# Side-chain replacements in a minibinder against a Campylobacter ureolyticus protein

The target was the integrase arm-type DNA-binding domain-containing protein of Campylobacter ureolyticus.

Target sequence: MATLTFTQIKKLKYPDDKKMKAYSIDSNCSLYLVCFNTGTKLYKKRIKTGYITLGNFNDLSLAEARELAVNYEKKAKIKQITISELFDELLDLKYPDTKENHNKRRKYKNKISKWILDKIGDKFIDEVDKTMLLSALKGANLETAQKALVIYRDMLKIAKSKNAALIRGLFMKLLKLKFTFSKAESRA

Starting binder sequence: SEEARLKVLKEGVRIFYNAIEEITRIRRERKAKSEDEAEEIEDEIEKISNEAVDEVLRRINKYEEEEGVELEIDEKEFISLYREYAQ

Predicted structure:
Amino acid sequence: MATLTFTQIKKLKYPDDKKMKAYSIDSNCSLYLVCFNTGTKLYKKRIKTGYITLGNFNDLSLAEARELAVNYEKKAKIKQITISELFDELLDLKYPDTKENHNKRRKYKNKISKWILDKIGDKFIDEVDKTMLLSALKGANLETAQKALVIYRDMLKIAKSKNAALIRGLFMKLLKLKFTFSKAESRA
Amino acid sequence: SEEARLKVLKEGVRIFYNAIEEITRIRRERKAKSEDEAEEIEDEIEKISNEAVDEVLRRINKYEEEEGVELEIDEKEFISLYREYAQ
């Protein structure tokens, strides 16, 4: 059964011979109700690494639990971009792919390639924790590590907010326009 | 409110204008004598760029927290405000 009604869910019981039992409530968003032999009932969402708790049955309506499960999945899909893919997005915002930017793009990429992109570029954003990042940087001198980390932090900013990508793109666009005007003013 | 939205956008325009003027001055006035010096100038320009972007984002985040709404930013409107400010 892909989805249970509230009435059906209220009738679910904990097992007398087990500590807990998980019932699938809505397979479309991986929503479960976990019933404990203590009488406690928790809404949980199944994810790749196990279950996350959404809330107590007594504190959340079914509609609220579904919304939390769906919103978690939407957030996870937005975060399913690799480190290399995210760097390419940042690179295109700062130095659009044109002949005049070829050297700037190469030099910018070189700052982060050896210690981050080559080592963890195929990882998704949410797979990389602080320990993995520091391990990737092991062996880099301080200046090299600092330059790579500045770029990495900028990458994370554009992943977290559409405004972050928009604002950086606007800055680079306005900077390009000012350079054009400055050349014209100097010739005059 | 619309007044508060426009205030944040105009603050962002001012921050960007000041940073771009500084970058433009650096590129006009400083000439690298070596590859190491050229890279150091570009690093300084990158730092100015990042600080300006970060400051504008901080102002936007503050607006969104205080108003409880997402700030809507139109690129054409922002550029128009920038051109008006730069006159």
């Amino acid at each position: 059964m892909a989805t249970l009604t509230f009435t059906q869910i209220k009738k679910l019981k904990y097992p007398d011979d087990k500590k807990m039992k998980a019932y699938s409530i809505d397979s479309n968003c991986s929503l479960y109700l976990v019933c404990f032999n203590t009488g406690t009932k928790l809404y949980k969402k199944r994810i790749k690494t196990g279950y996350i708790t959404l809330g107590n049955f007594n504190d959340l309506s079914l509609a609220e639990a579904r919304e939390l499960a769906v919103n978690y999945e939407k957030k996870a899909k937005i975060k399913q971009i690799t480190i290399s893919e995210l760097f390419d997005e940042l690179l295109d915002l700062k130095y659009p792919d044109t002949k005049e930017n070829h050297n700037k793009r190469r030099k910018y990429k070189n700052k982060i390639s050896k210690w981050i992109l080559d080592k963890i570029g195929d990882k998704f954003i949410d797979e990389v924790d602080k320990t993995m990042l520091l391990s990737a940087l092991k062996g880099a001198n301080l200046e090299t590590a600092q330059k790579a980390l500045v770029i990495y932090r900028d990458m994370l900013k554009i992943a977290k907010s559409k405004n972050a990508a928009l604002i950086r793109g606007l800055f680079m666009k306005l900077l390009k326009l000012k350079f054009t005007f400055s050349k014209a003013e100097s010739r005059a | 409110s619309e007044e508060a939205r426009l205030k944040v956008l105009k603050e962002g325009v001012r921050i960007f204008y000041n940073a771009i003027e500084e970058i433009t001055r650096i590129r006009r006035e400083r000439k690298a004598k070596s590859e190491d010096e050229a890279e150091e100038i570009e690093d300084e320009i990158e730092k100015i760029s990042n600080e300006a972007v970060d400051e504008v984002l901080r102002r936007i985040n503050k607006y969104e927290e205080e108003e409880g709404v997402e700030l809507e930013i139109d690129e054409k409107e922002f550029i128009s405000l920038y051109r008006e400010y730069a006159q």

Every structure and outcome described here was predicted, and none was measured.

1. The first design carried the binder replacements N50R and E75V and ranked far worse than the starting binder, its parent. N50 had hydrogen-bonded to target R168, while E75 had rested on target L170 and formed a salt bridge with K173. No reliable complex emerged, perhaps because arginine faced a like charge and valine could not pair with lysine.

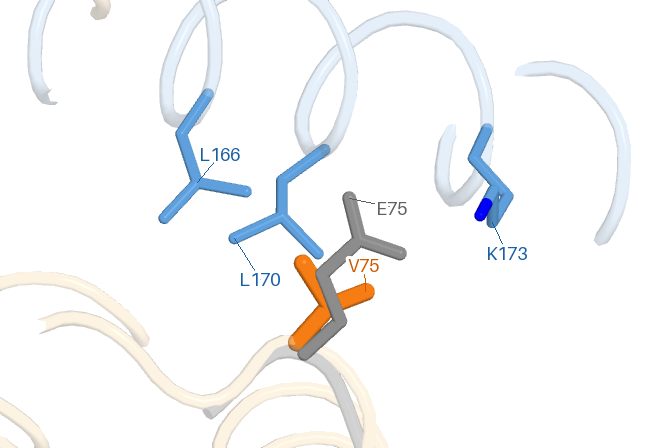
E75V laid onto the parent's pose near target L166, L170 and K173, with the old side chain gray, the new one orange and target residues blue. Each close-up shows one of several predicted models, with close polar atoms joined by dashes; the text goes by what most predictions agree on, which may be fewer bonds.

2. The pair I20E and E35N was disfavored by the calculation. I20, in the binder's first helix, had lain against target F171, L174, L175 and K178, whereas E35 had no persistent partner. The binder's placement became uncertain, plausibly because a carboxylate is costly to bury among nonpolar side chains.

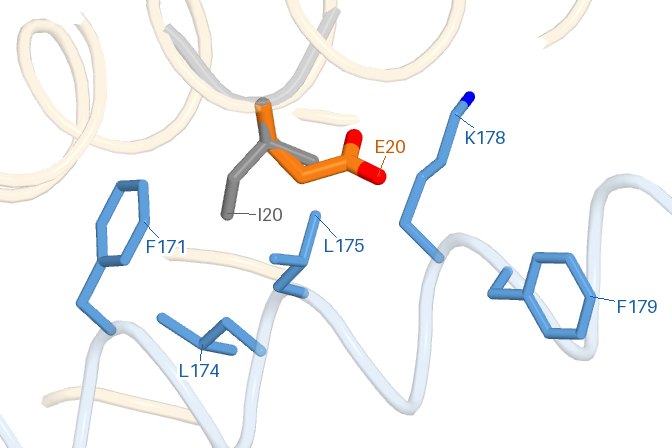
I20E laid onto the parent's pose beside target F171, L174, L175, K178 and F179.

3. With F16D, S49V and V56M, the design came out far behind in the prediction. Binder F16 had covered target I167, L170 and F171, with S49 touching F171 and V56 touching I167. No dependable pose was found. Exchanging an aromatic ring for a charge on this hydrophobic patch was a likely cause, though it was not tested alone.

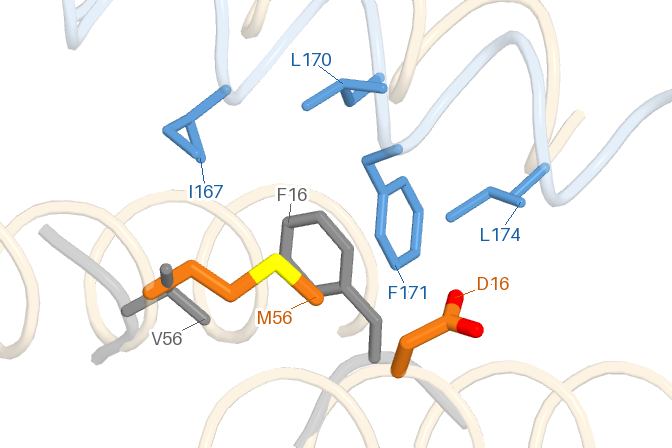
F16D and V56M laid onto the parent's pose near target I167, L170, F171 and L174.

4. A design combining I23V, E35Q, D54P and E64D ranked worse. The binder shifted, and none of the new residues held a lasting contact. Gone were the packing of I23 on target F171 and L175, the salt bridge from D54 to target K157, and the hydrogen bonds from E64 and N50 to target N163 and R168. Proline may also have distorted the second helix.

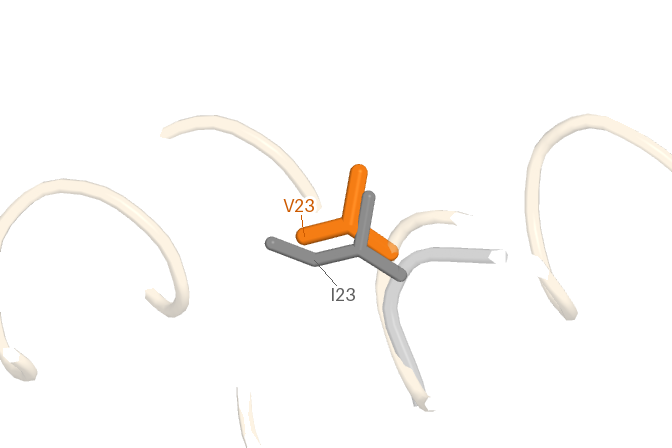
I23V with the old binder laid onto the new pose, where no target residue is close enough to be drawn.

5. Together, S49E, V53A and R83K were computed to be favorable, and this design became the parent. In the second helix, E49 kept serine's contact with target F171 and added a salt bridge to K94, while binder D54 gained one to target R153. A53 only grazed the surface where valine had packed on target R168 and F171, and K83 had no stable partner. The new charge pairs may have outweighed the lost packing.

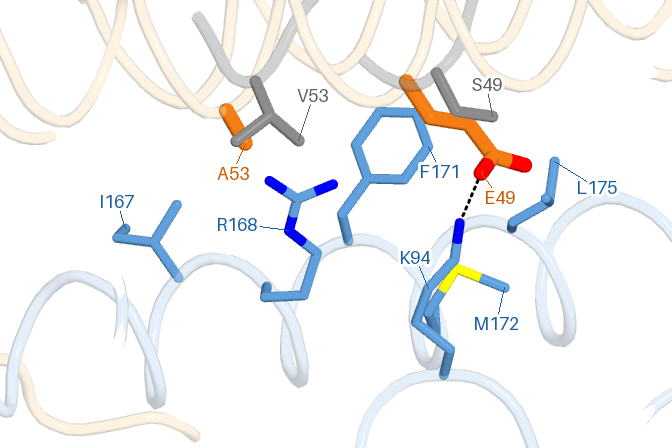
S49E and V53A among target K94, I167, R168, F171, M172 and L175.

6. E70Y with Y82V ranked far worse than the new parent. Binder E70, in a loop, had only brushed target K162, while Y82, in the third helix, had leaned on target L174. The complex could not be modelled with confidence. Valine may have been too short to cover the leucine, although the loop replacement could also have mattered.

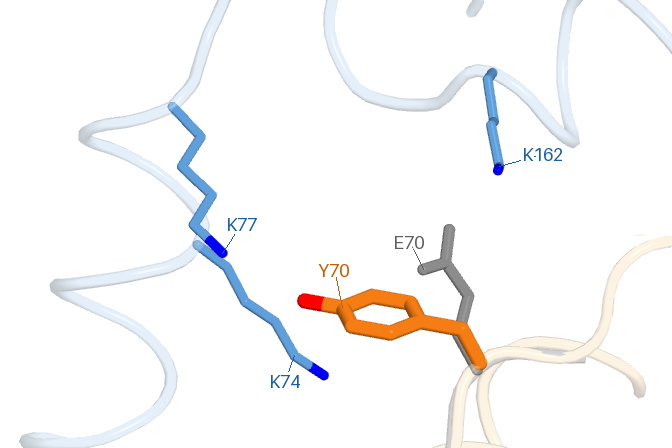
E70Y laid onto the parent's pose near target K74, K77 and K162.

7. The calculation disfavored the combination of E46H, L71E and I73V. Binder E46 had formed salt bridges with target K94 and K111; histidine retained only packing and a hydrogen bond with K94. E71 preserved a backbone hydrogen bond to target N163 and V73 added one, but valine no longer reached I167. With the link from binder D54 to target R153 also gone, weaker charge pairing was a reasonable explanation.

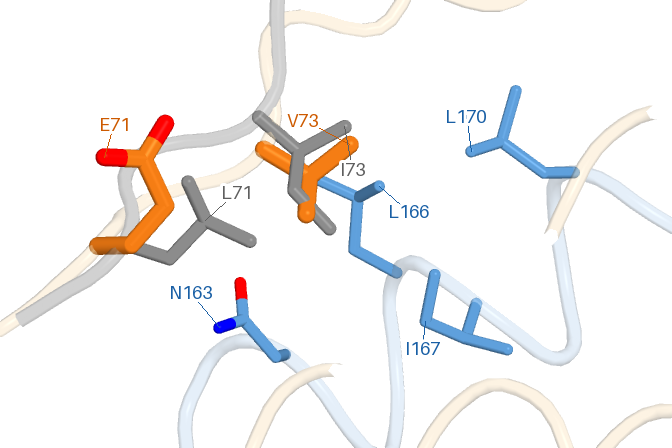
I73V and L71E near target N163, L166, I167 and L170, with the old binder laid onto the new pose.

8. D43N, E70D and E72D came out behind the parent. Binder D43 had bridged target K111 and K147, whereas the similarly sized but neutral asparagine scarcely met K111. In the loop, D70 lost its slight contact with target K162 and D72 formed a salt bridge to it, apparently too little compensation.

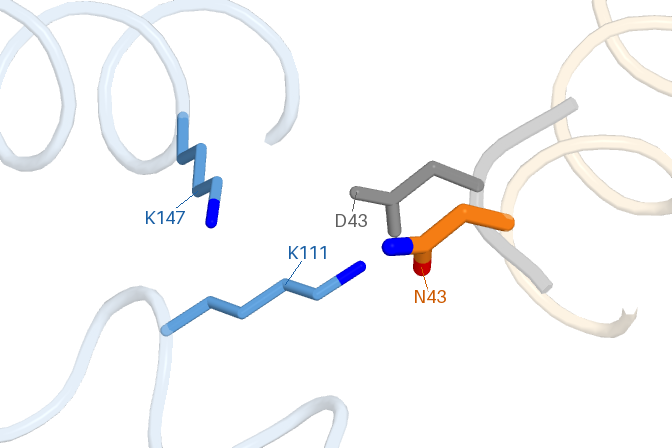
D43N beside target K111 and K147.

9. The replacements F16K, E39Y, E64F and Y82F were computed to be strongly unfavorable. No trustworthy pose remained. Lysine put a charge where F16 had met the target's hydrophobic patch, and aromatic rings replaced the acids that had engaged target K147 and N163. Any of these could have contributed, so the mild change at binder position 82, next to target L174, could not be judged.

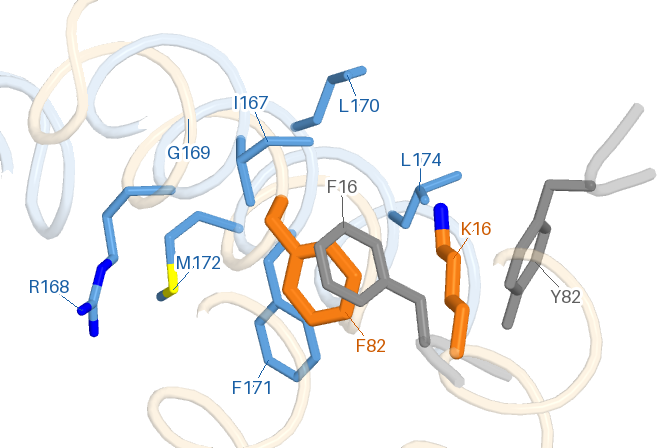
F16K and Y82F laid onto the parent's pose near target I167, L170, F171 and L174.

10. With E39D and E72R, the ranking was essentially unchanged, and the parent was kept. The shorter acid at binder position 39 switched its salt bridge from target K147 to K107, and position 72 remained unengaged. Binder F16 also lost touch with target L170. One lysine seemed to serve about as well as another.

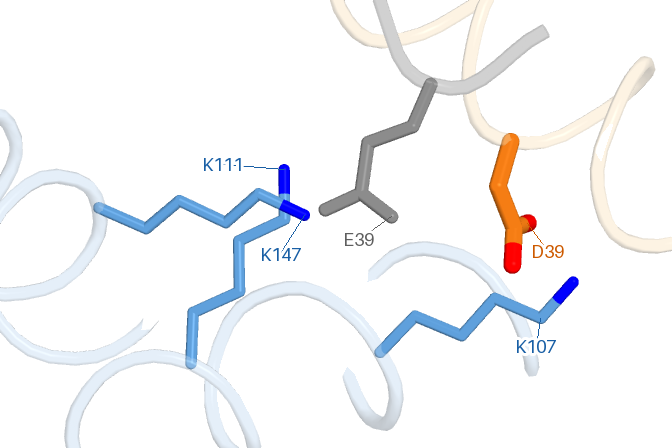
E39D near target K107, K111 and K147.

11. A design bearing Y17M, R25K, E42M and A53V ranked better and became the parent. Where E42 had made no lasting contact, methionine lay against target Y95, K104, K107 and Y108, its flexible nonpolar chain suiting both tyrosine rings and lysine stems. The restored V53 again packed on target R168 and F171, while positions 17 and 25 stayed unengaged. Binder E35 and E49 gained salt bridges to target K107 and R168, and E46 traded its bridge to K94 for a hydrogen bond to Y95. Added packing probably helped, but no replacement was isolated.

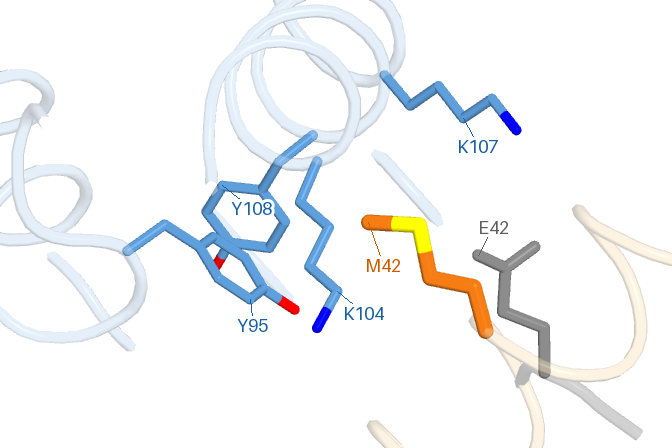
E42M among target Y95, K104, K107 and Y108.

12. E21K and N61D were favored by the calculation, and both were carried forward. Neither new residue contacted the target persistently, and the salt bridge from E21 to target K178 was lost. Binder E70 settled against target K162, but E64 and I73 released N163 and I167. These contacts did not explain the gain.

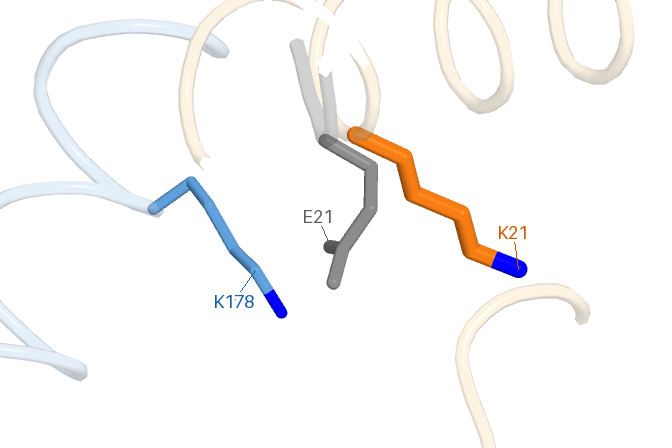
E21K near target K178.

13. A19V, E35D, E39M and E46R together fell far behind in the prediction. Binder A19 had sat against target F171, E35 had paired with K107, and E46 had engaged Y95, Y108 and K111. No convincing complex was obtained. Arginine may have been repelled by the lysines, or valine may have crowded F171.

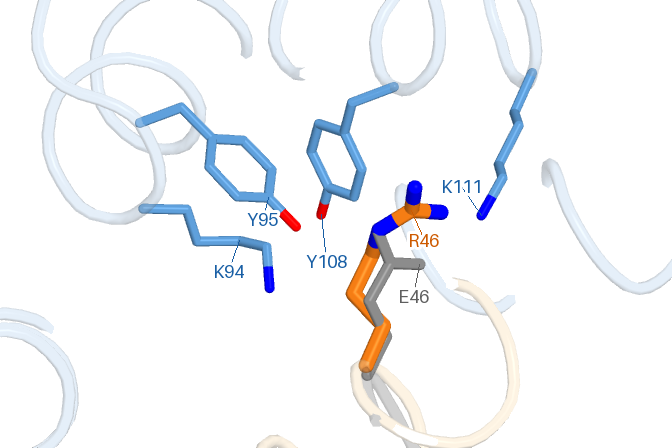
E46R laid onto the parent's pose near target K94, Y95, Y108 and K111.

14. The design with R27K, E49S and I79V ranked far worse. Serine at binder position 49 still touched target F171, but gave up glutamate's salt bridges to K94 and R168 and its packing on M172. V79 kept target L174 but lost L170. K27 reached target F179, whereas arginine had sat near the like charge of K104. Although E46 regained target K94, the result reinforced the inference from design 5 that E49 was valuable.

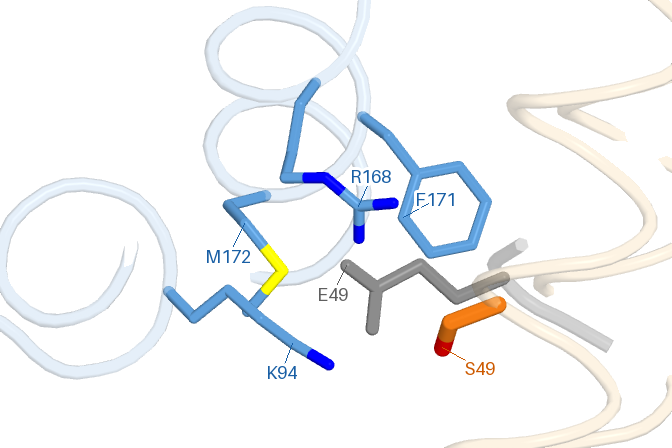
E49S near target K94, R168, F171 and M172.

15. F16I, I23V, E46K and L71I proved strongly unfavorable in the calculation. The binder had no well-defined placement. Smaller side chains replaced F16 and I23, both of which had packed on target F171, and lysine reversed the charge facing target K111; L71 had merely skimmed target K162. Poorer packing and repulsion were both plausible causes.

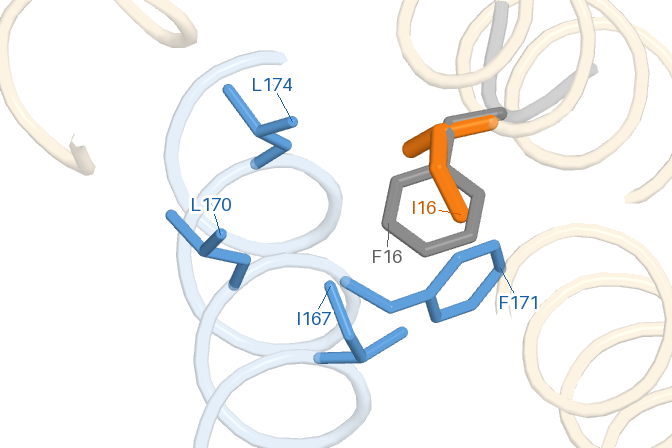
F16I laid onto the parent's pose near target I167, L170, F171 and L174.

Design 12 was the best overall, ranking far better than the start, with a confidently predicted interface. It carried Y17M, E21K, R25K, E42M, S49E, N61D and R83K.

Final binder sequence: SEEARLKVLKEGVRIFMNAIKEITKIRRERKAKSEDEAEEIMDEIEKIENEAVDEVLRRIDKYEEEEGVELEIDEKEFISLYKEYAQ

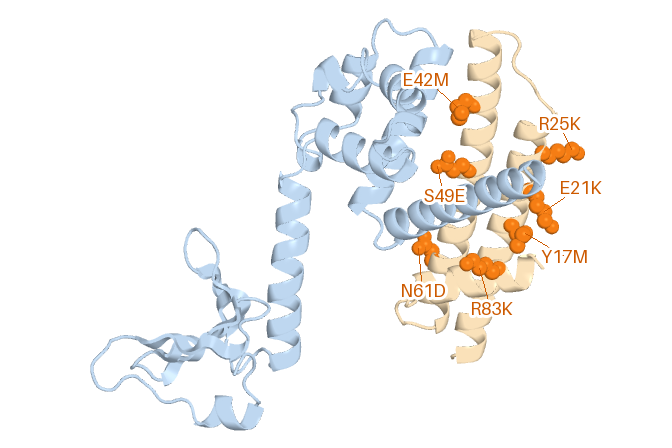
The final complex, with the target pale blue, the binder pale orange and side chains that differ from the start as orange spheres.

The predictions favored nonpolar cover for the target helix bearing I167, L170, F171, L174 and L175. Binder F16, I20 and I23 supplied it from the first helix, V53, V56 and L57 from the second, and F78, I79 and Y82 from the third. Around this patch they favored acids facing basic target residues: D43 toward K111 and K147, E46 toward K111, E49 toward K94 and R168, and D54 toward K157. The best design also had N50 hydrogen-bonded to target D154 and R168, and M42 against target K104.

The calculation generally disfavored designs that put charges or smaller side chains into the hydrophobic contact, or removed the negative charge at binder positions 43, 46, 49 or 54. Not every salt bridge was needed, as E21K showed. Because replacements always came in groups, these preferences remained inferences.